# Side-chain replacements in an antibody Fv directed at an S4 domain protein

The surface covered by the antibody Fv lay on an RNA-binding S4 domain-containing protein from Pseudomonadota. It comprised the N-terminal strand and the loop after it, the hydrophobic end of a helix, and a loop near the C terminus.

Target sequence: MAVHTFPLNADFIELHALLKVLGLAPSGGAAKTLVAEGQVRVDGEVETRKARKLRAGQVVHVGGEEIRVVGADGEAQV

Starting Fv: VH: DVKLQESGGGSVKLGGSLKLSCVVSGFTFSDYYMSWVRQTPEKRLELVAVIWKDGSEKYYPDNVKGRFTISRDNAENTLYLQMSSLKSEDTALYYCARRKLMVTPFDYWGQGTSVTVSS VL: DIQLTQSPASLAVSLGQRATISCRASQSLNLPAVIVLHWYQHKPGQPPKLLIKYVRILESGVPARFSGSGSGTDFTLNIHPVEEEDTATYYCQHNRSDPITFGGGTKLEIK

Residues were numbered sequentially along each chain, not by an antibody convention, and binder residues are labelled heavy or light. Initially, CDR-H3 covered target His4, Glu65 and the helix end from Val21 to Leu24. CDR-L1 lay along target Phe6 to Asn9, while CDR-L2 reached target Pro7 and Ala72 to Gly74. All structures and outcomes came from computational prediction of the interface, and none was measured.

## 1. Threonine in place of light Val34

For the variant with threonine in place of light Val34, the interface was predicted to bind worse. Valine had rested against target Phe6 and Pro7. Threonine exchanges a methyl group for a hydroxyl, which may have been costly to bury, but no reliable pose emerged to show this.

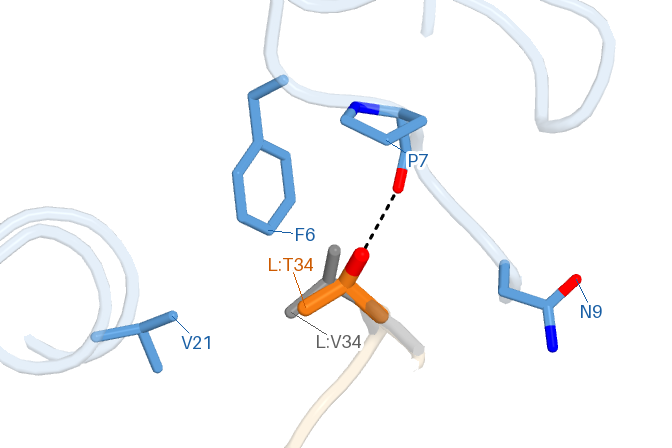
Threonine (orange) in place of light Val34 (gray), with target Phe6, Pro7, Asn9 and Val21 (blue). These views use one predicted model apiece and draw its polar contacts as dashes; the text follows the consensus of the predictions, so the two can differ.

## 2. Asparagine in place of light Arg56

Putting asparagine in place of light Arg56 was expected to weaken binding. Arginine had lain against target Ala72 and Asp73. The variant could not be placed with confidence, so a loss of reach or of positive charge near the aspartate remained an inference.

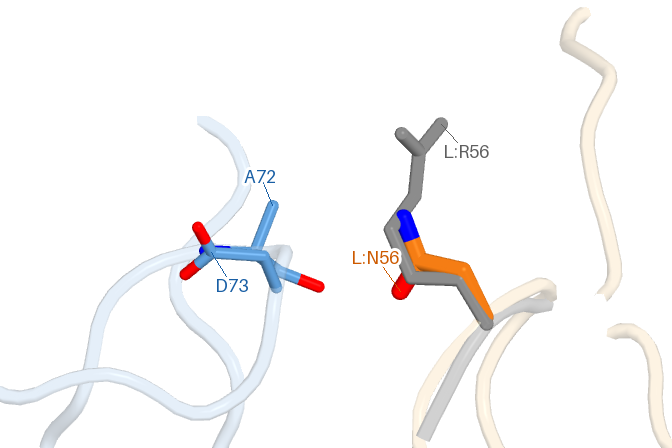
Asparagine in place of light Arg56, overlaid on the parent pose, with target Ala72 and Asp73.

## 3. Phenylalanine in place of light Arg56

Modelling of phenylalanine in place of light Arg56 indicated impaired binding. The new contacts were uncertain, but bulk alone apparently could not substitute for a flexible, charged side chain beside target Ala72 and Asp73.

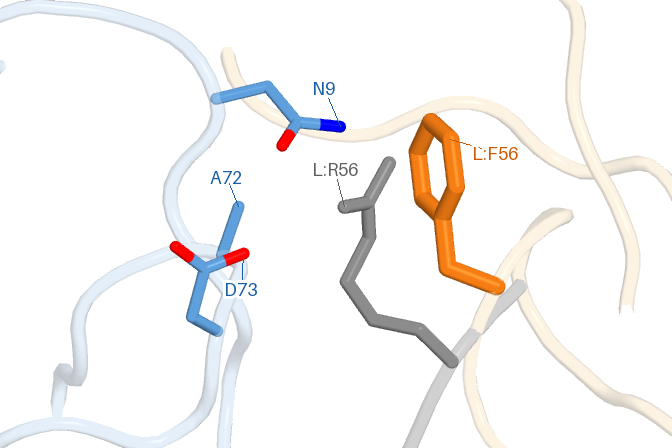
Phenylalanine in place of light Arg56, with target Asn9, Ala72 and Asp73.

## 4. Methionine in place of heavy Val103

With methionine in place of heavy Val103, the computed interface bound worse. The compact valine had touched target Val21. A longer side chain may have crowded the helix, although its position was unresolved.

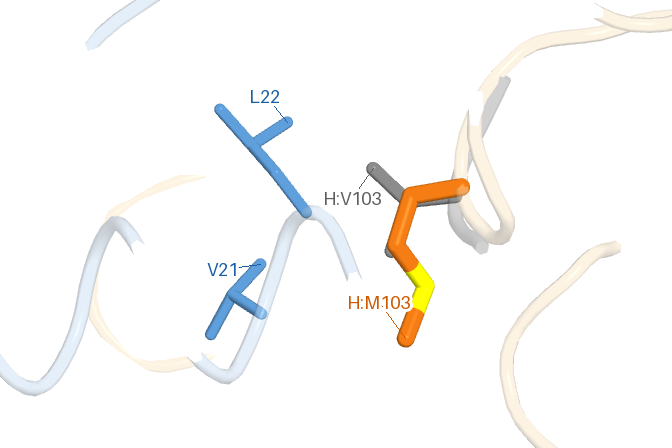
Methionine in place of heavy Val103, with target Val21 and Leu22.

## 5. Alanine in place of heavy Met102 and tyrosine in place of light Arg56

Introducing alanine in place of heavy Met102 and tyrosine in place of light Arg56 was predicted to weaken binding. Methionine had contacted target Leu22 and Gly23, with a main-chain hydrogen bond to Leu22, while arginine had met target Ala72 and Asp73. Alanine offers less packing surface and tyrosine lacks the charge, but no dependable structure resulted, and the effects could not be separated.

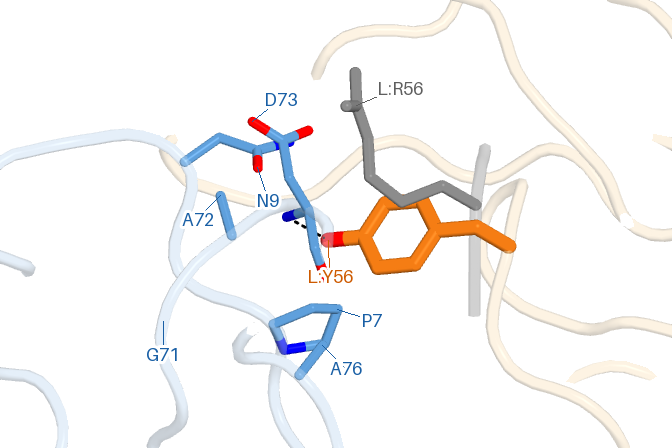
Tyrosine in place of light Arg56, with target residues including Pro7, Ala72 and Asp73.

## 6. Valine in place of light Ile35

The prediction for valine in place of light Ile35 was essentially unaltered binding. Isoleucine had leaned on target Asn9, and a smaller branched residue seemed tolerable, though its contacts could not be established. The replacement was not kept.

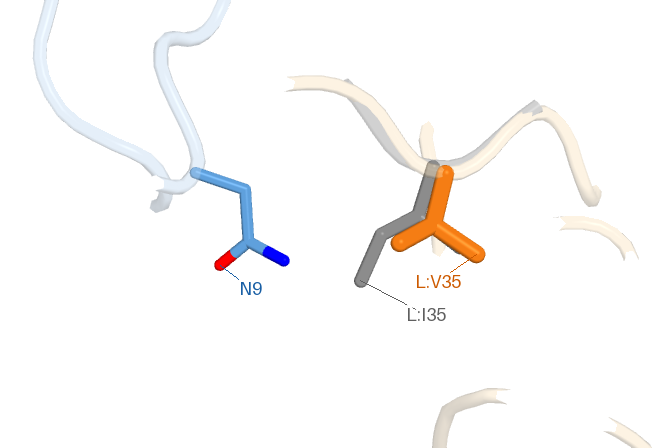
Valine in place of light Ile35, with target Asn9.

## 7. Phenylalanine in place of light Ala33 and leucine in place of light Ile35

For the variant with phenylalanine in place of light Ala33 and leucine in place of light Ile35, modelled binding was worse. Alanine had sat against target Phe6 and Ile13 and formed a main-chain hydrogen bond with target Asn9, which the isoleucine also touched. A large ring might have obstructed this close approach, but the pose was uncertain and neither replacement was tested alone.

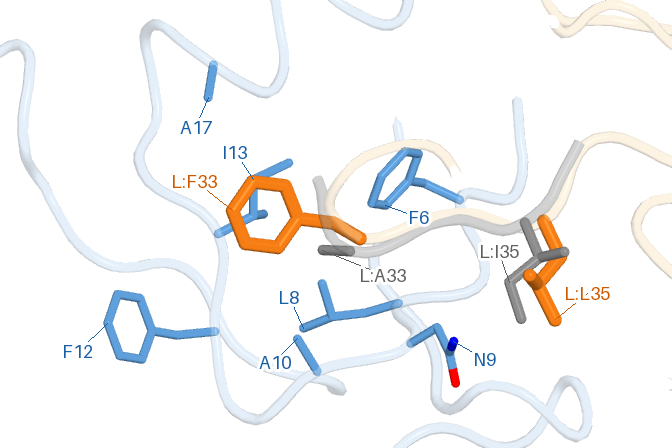
Phenylalanine in place of light Ala33 and leucine in place of light Ile35, with target residues including Phe6, Asn9 and Ile13.

## 8. Phenylalanine in place of heavy Met102

Giving the binder phenylalanine in place of heavy Met102 was expected to loosen binding. Flexible methionine had fitted against target Leu22 and Gly23 while its backbone bonded to Leu22. A rigid ring perhaps suited the helix end less well, although no trustworthy arrangement was obtained.

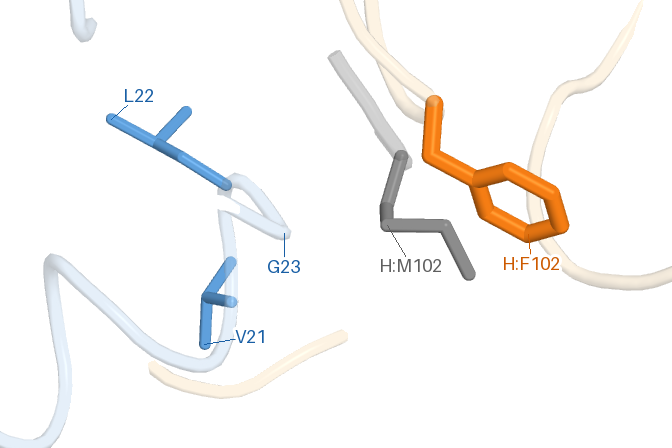
Phenylalanine in place of heavy Met102, with target Val21, Leu22 and Gly23.

## 9. Proline in place of heavy Leu101

The model returned impaired binding for proline in place of heavy Leu101. Leucine had contacted target His4, Leu22 and Leu24, whereas proline's contacts were undetermined. Proline restricts the backbone and removes an amide hydrogen, so it may have distorted CDR-H3.

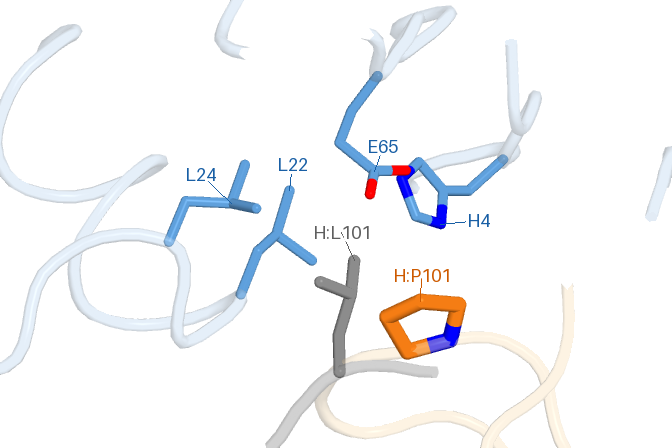
Proline in place of heavy Leu101, with target His4, Leu22, Leu24 and Glu65.

## 10. Threonine in place of light Ile57

With threonine in place of light Ile57, the interface was computed to bind worse. Isoleucine had spanned target Pro7, Asp73 and Gly74. The shorter, more polar threonine plausibly filled this space less well, though the variant had no well-defined placement.

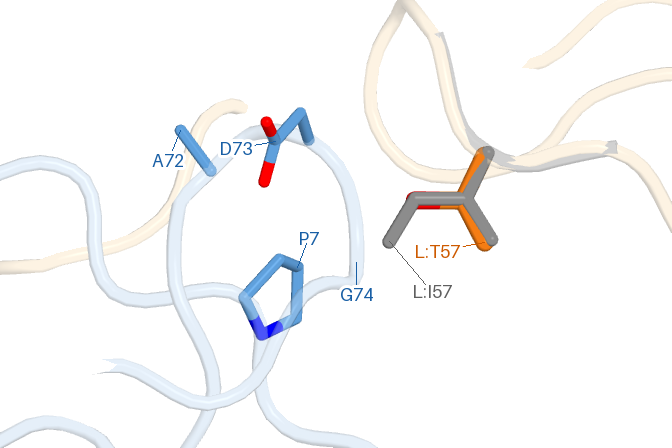
Threonine in place of light Ile57, overlaid on the parent pose, with target Pro7, Ala72, Asp73 and Gly74.

## 11. Arginine in place of heavy Leu101 and glutamate in place of light Ile57

Combining arginine in place of heavy Leu101 with glutamate in place of light Ile57 was predicted to weaken binding. Charges replaced the hydrophobic groups beside target His4, Leu22 and Leu24, and beside target Pro7 and Asp73. Repulsion between glutamate and that aspartate was conceivable, but the geometry was unreliable and neither replacement could be singled out. The starting Fv remained the parent sequence.

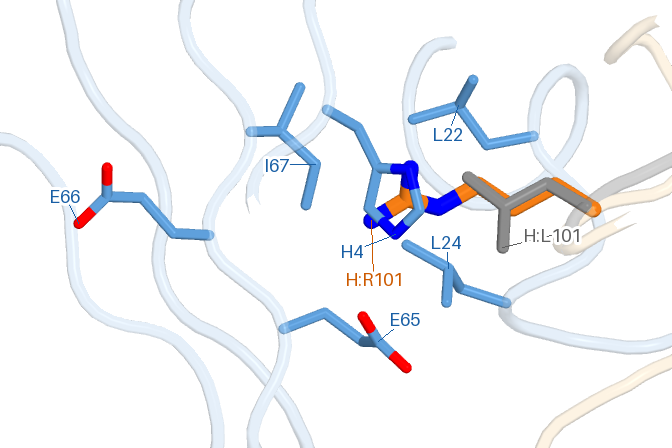
Arginine in place of heavy Leu101, overlaid on the parent pose, with target residues including His4, Leu22, Leu24 and Glu65.

## 12. Glutamate in place of light Pro32

Modelling of glutamate in place of light Pro32 indicated improved binding. Both residues touched target Val21. Elsewhere, heavy Met102 lost contact with target Gly23, as did light Ala33 with target Phe6. The contacts therefore did not explain the gain, although removing proline may have relaxed CDR-L1. This variant became the parent sequence.

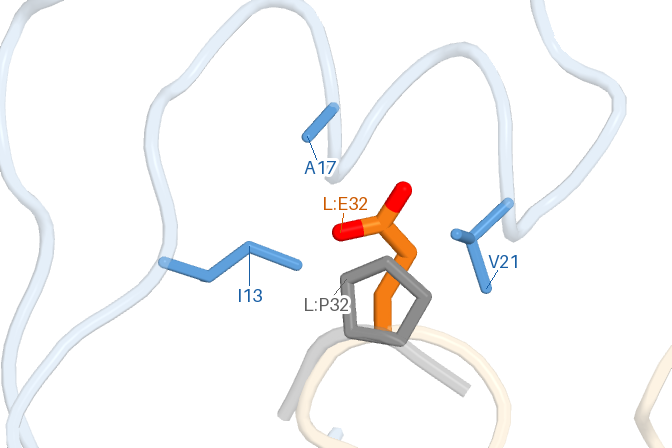
Glutamate in place of light Pro32, with target Ile13, Ala17 and Val21.

## 13. Arginine in place of heavy Lys100 and threonine in place of light Val34

For the variant with arginine in place of heavy Lys100 and threonine in place of light Val34, the interface was predicted to bind better. In the parent sequence, lysine had touched target Ala2 and His4, without the salt bridge to target Glu65 seen at the start. Arginine kept the His4 contact and formed that bridge. Threonine stayed against target Phe6 and exchanged valine's packing on target Pro7 for a hydrogen bond to its backbone. The main-chain bond between heavy Met102 and target Leu22 was also regained.

Threonine alone had been unfavorable in the starting Fv, so either arginine outweighed it or the altered surroundings suited it better. Both replacements were carried forward.

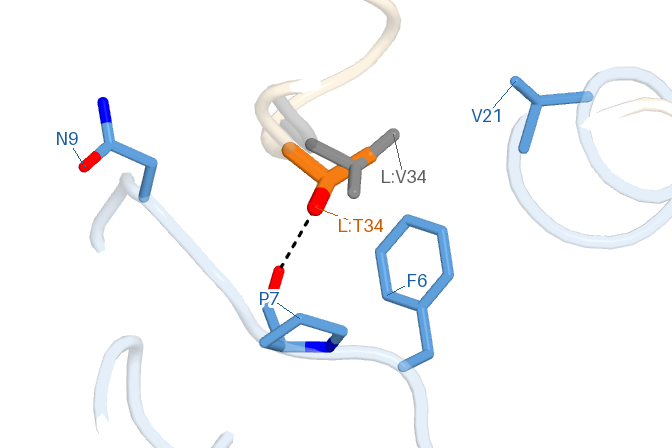
Threonine in place of light Val34, with target Phe6, Pro7, Asn9 and Val21.

## 14. Aspartate in place of heavy Leu101

Adding aspartate in place of heavy Leu101 was expected to tighten binding. Aspartate gave up leucine's contact with target Leu24, remained against target His4 and Leu22, and hydrogen-bonded to His4. Neighbouring heavy Arg100 gained hydrogen bonds to target His4 and the backbone of target Ala2. Light Ile57 reached target Ala72, while light Arg56 lost target Asp73.

The polar network around the histidine probably outweighed the lost hydrophobic contact, a benefit that neither proline nor arginine would have supplied in the same way. Aspartate entered the parent sequence.

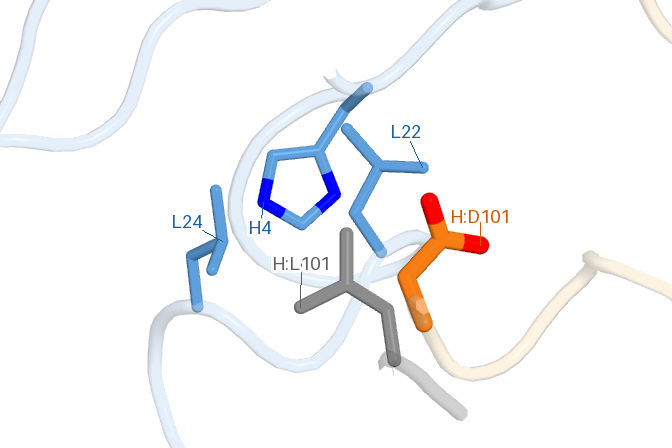
Aspartate in place of heavy Leu101, with target His4, Leu22 and Leu24.

## 15. Tyrosine in place of heavy Phe106

The computed result for tyrosine in place of heavy Phe106 was about the same binding. Neither residue made a persistent contact with the target, which presumably left the hydroxyl little to contribute. Phenylalanine was retained.

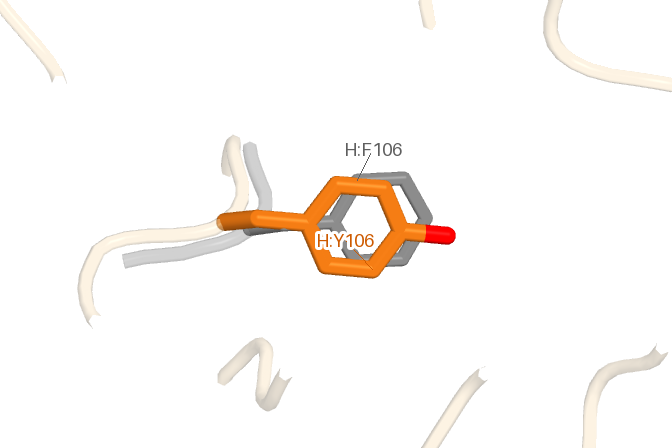
Tyrosine in place of heavy Phe106, with no target residue close enough to be drawn.

## 16. Phenylalanine in place of light Tyr54

With phenylalanine in place of light Tyr54, the modelled interface bound better. Both rings lay on target Pro7, so the contacts offered no explanation. Removing the hydroxyl may have made the ring easier to bury. The replacement was kept.

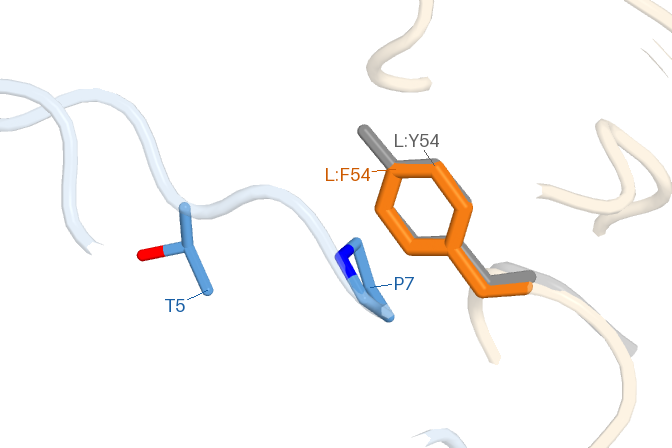
Phenylalanine in place of light Tyr54, with target Thr5 and Pro7.

## The resulting Fv and the preferences of the target

The best design carried heavy Arg100 and Asp101 with light Glu32, Thr34 and Phe54. Its predicted binding was far better than that of the starting Fv, and its interface was modelled with confidence.

Final Fv: VH: DVKLQESGGGSVKLGGSLKLSCVVSGFTFSDYYMSWVRQTPEKRLELVAVIWKDGSEKYYPDNVKGRFTISRDNAENTLYLQMSSLKSEDTALYYCARRRDMVTPFDYWGQGTSVTVSS VL: DIQLTQSPASLAVSLGQRATISCRASQSLNLEATIVLHWYQHKPGQPPKLLIKFVRILESGVPARFSGSGSGTDFTLNIHPVEEEDTATYYCQHNRSDPITFGGGTKLEIK

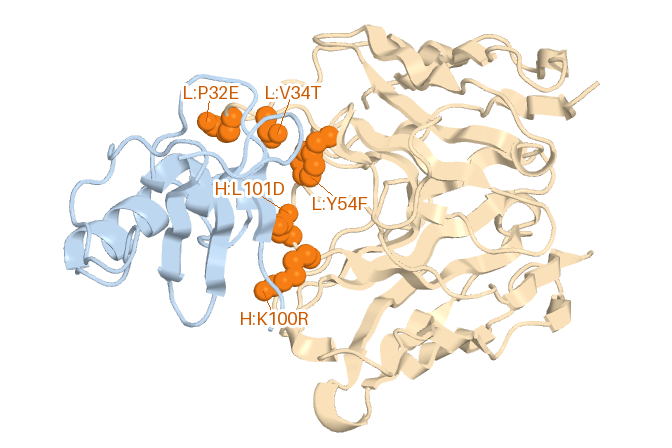
The whole final complex, with the target pale blue, the binder pale orange and the side chains that differ from the start as orange spheres.

Around target His4 and Glu65, the predictions favored charged, hydrogen-bonding partners: heavy Asp101 beside heavy Arg100 (never tested alone), with heavy Lys53 also bridging to Glu65. At target Val21 and Leu22, they favored flexible heavy Met102, compact heavy Val103, and glutamate over proline at light position 32. Along target Phe6 to Asn9, the preferred design used small light Ala33, a hydrogen bond from light Thr34, whose separate value was uncertain, and a branched residue at light position 35. Target Pro7 and the C-terminal loop were best matched by nonpolar light Phe54 and Ile57 and by long, cationic light Arg56.

The predictions argued against proline at heavy position 101, phenylalanine at heavy 102, methionine at heavy 103, asparagine or phenylalanine at light 56, and threonine at light 57. Evidence against a bulky residue at light 33, arginine at heavy 101 and glutamate at light 57 was weaker, because it came only from paired replacements.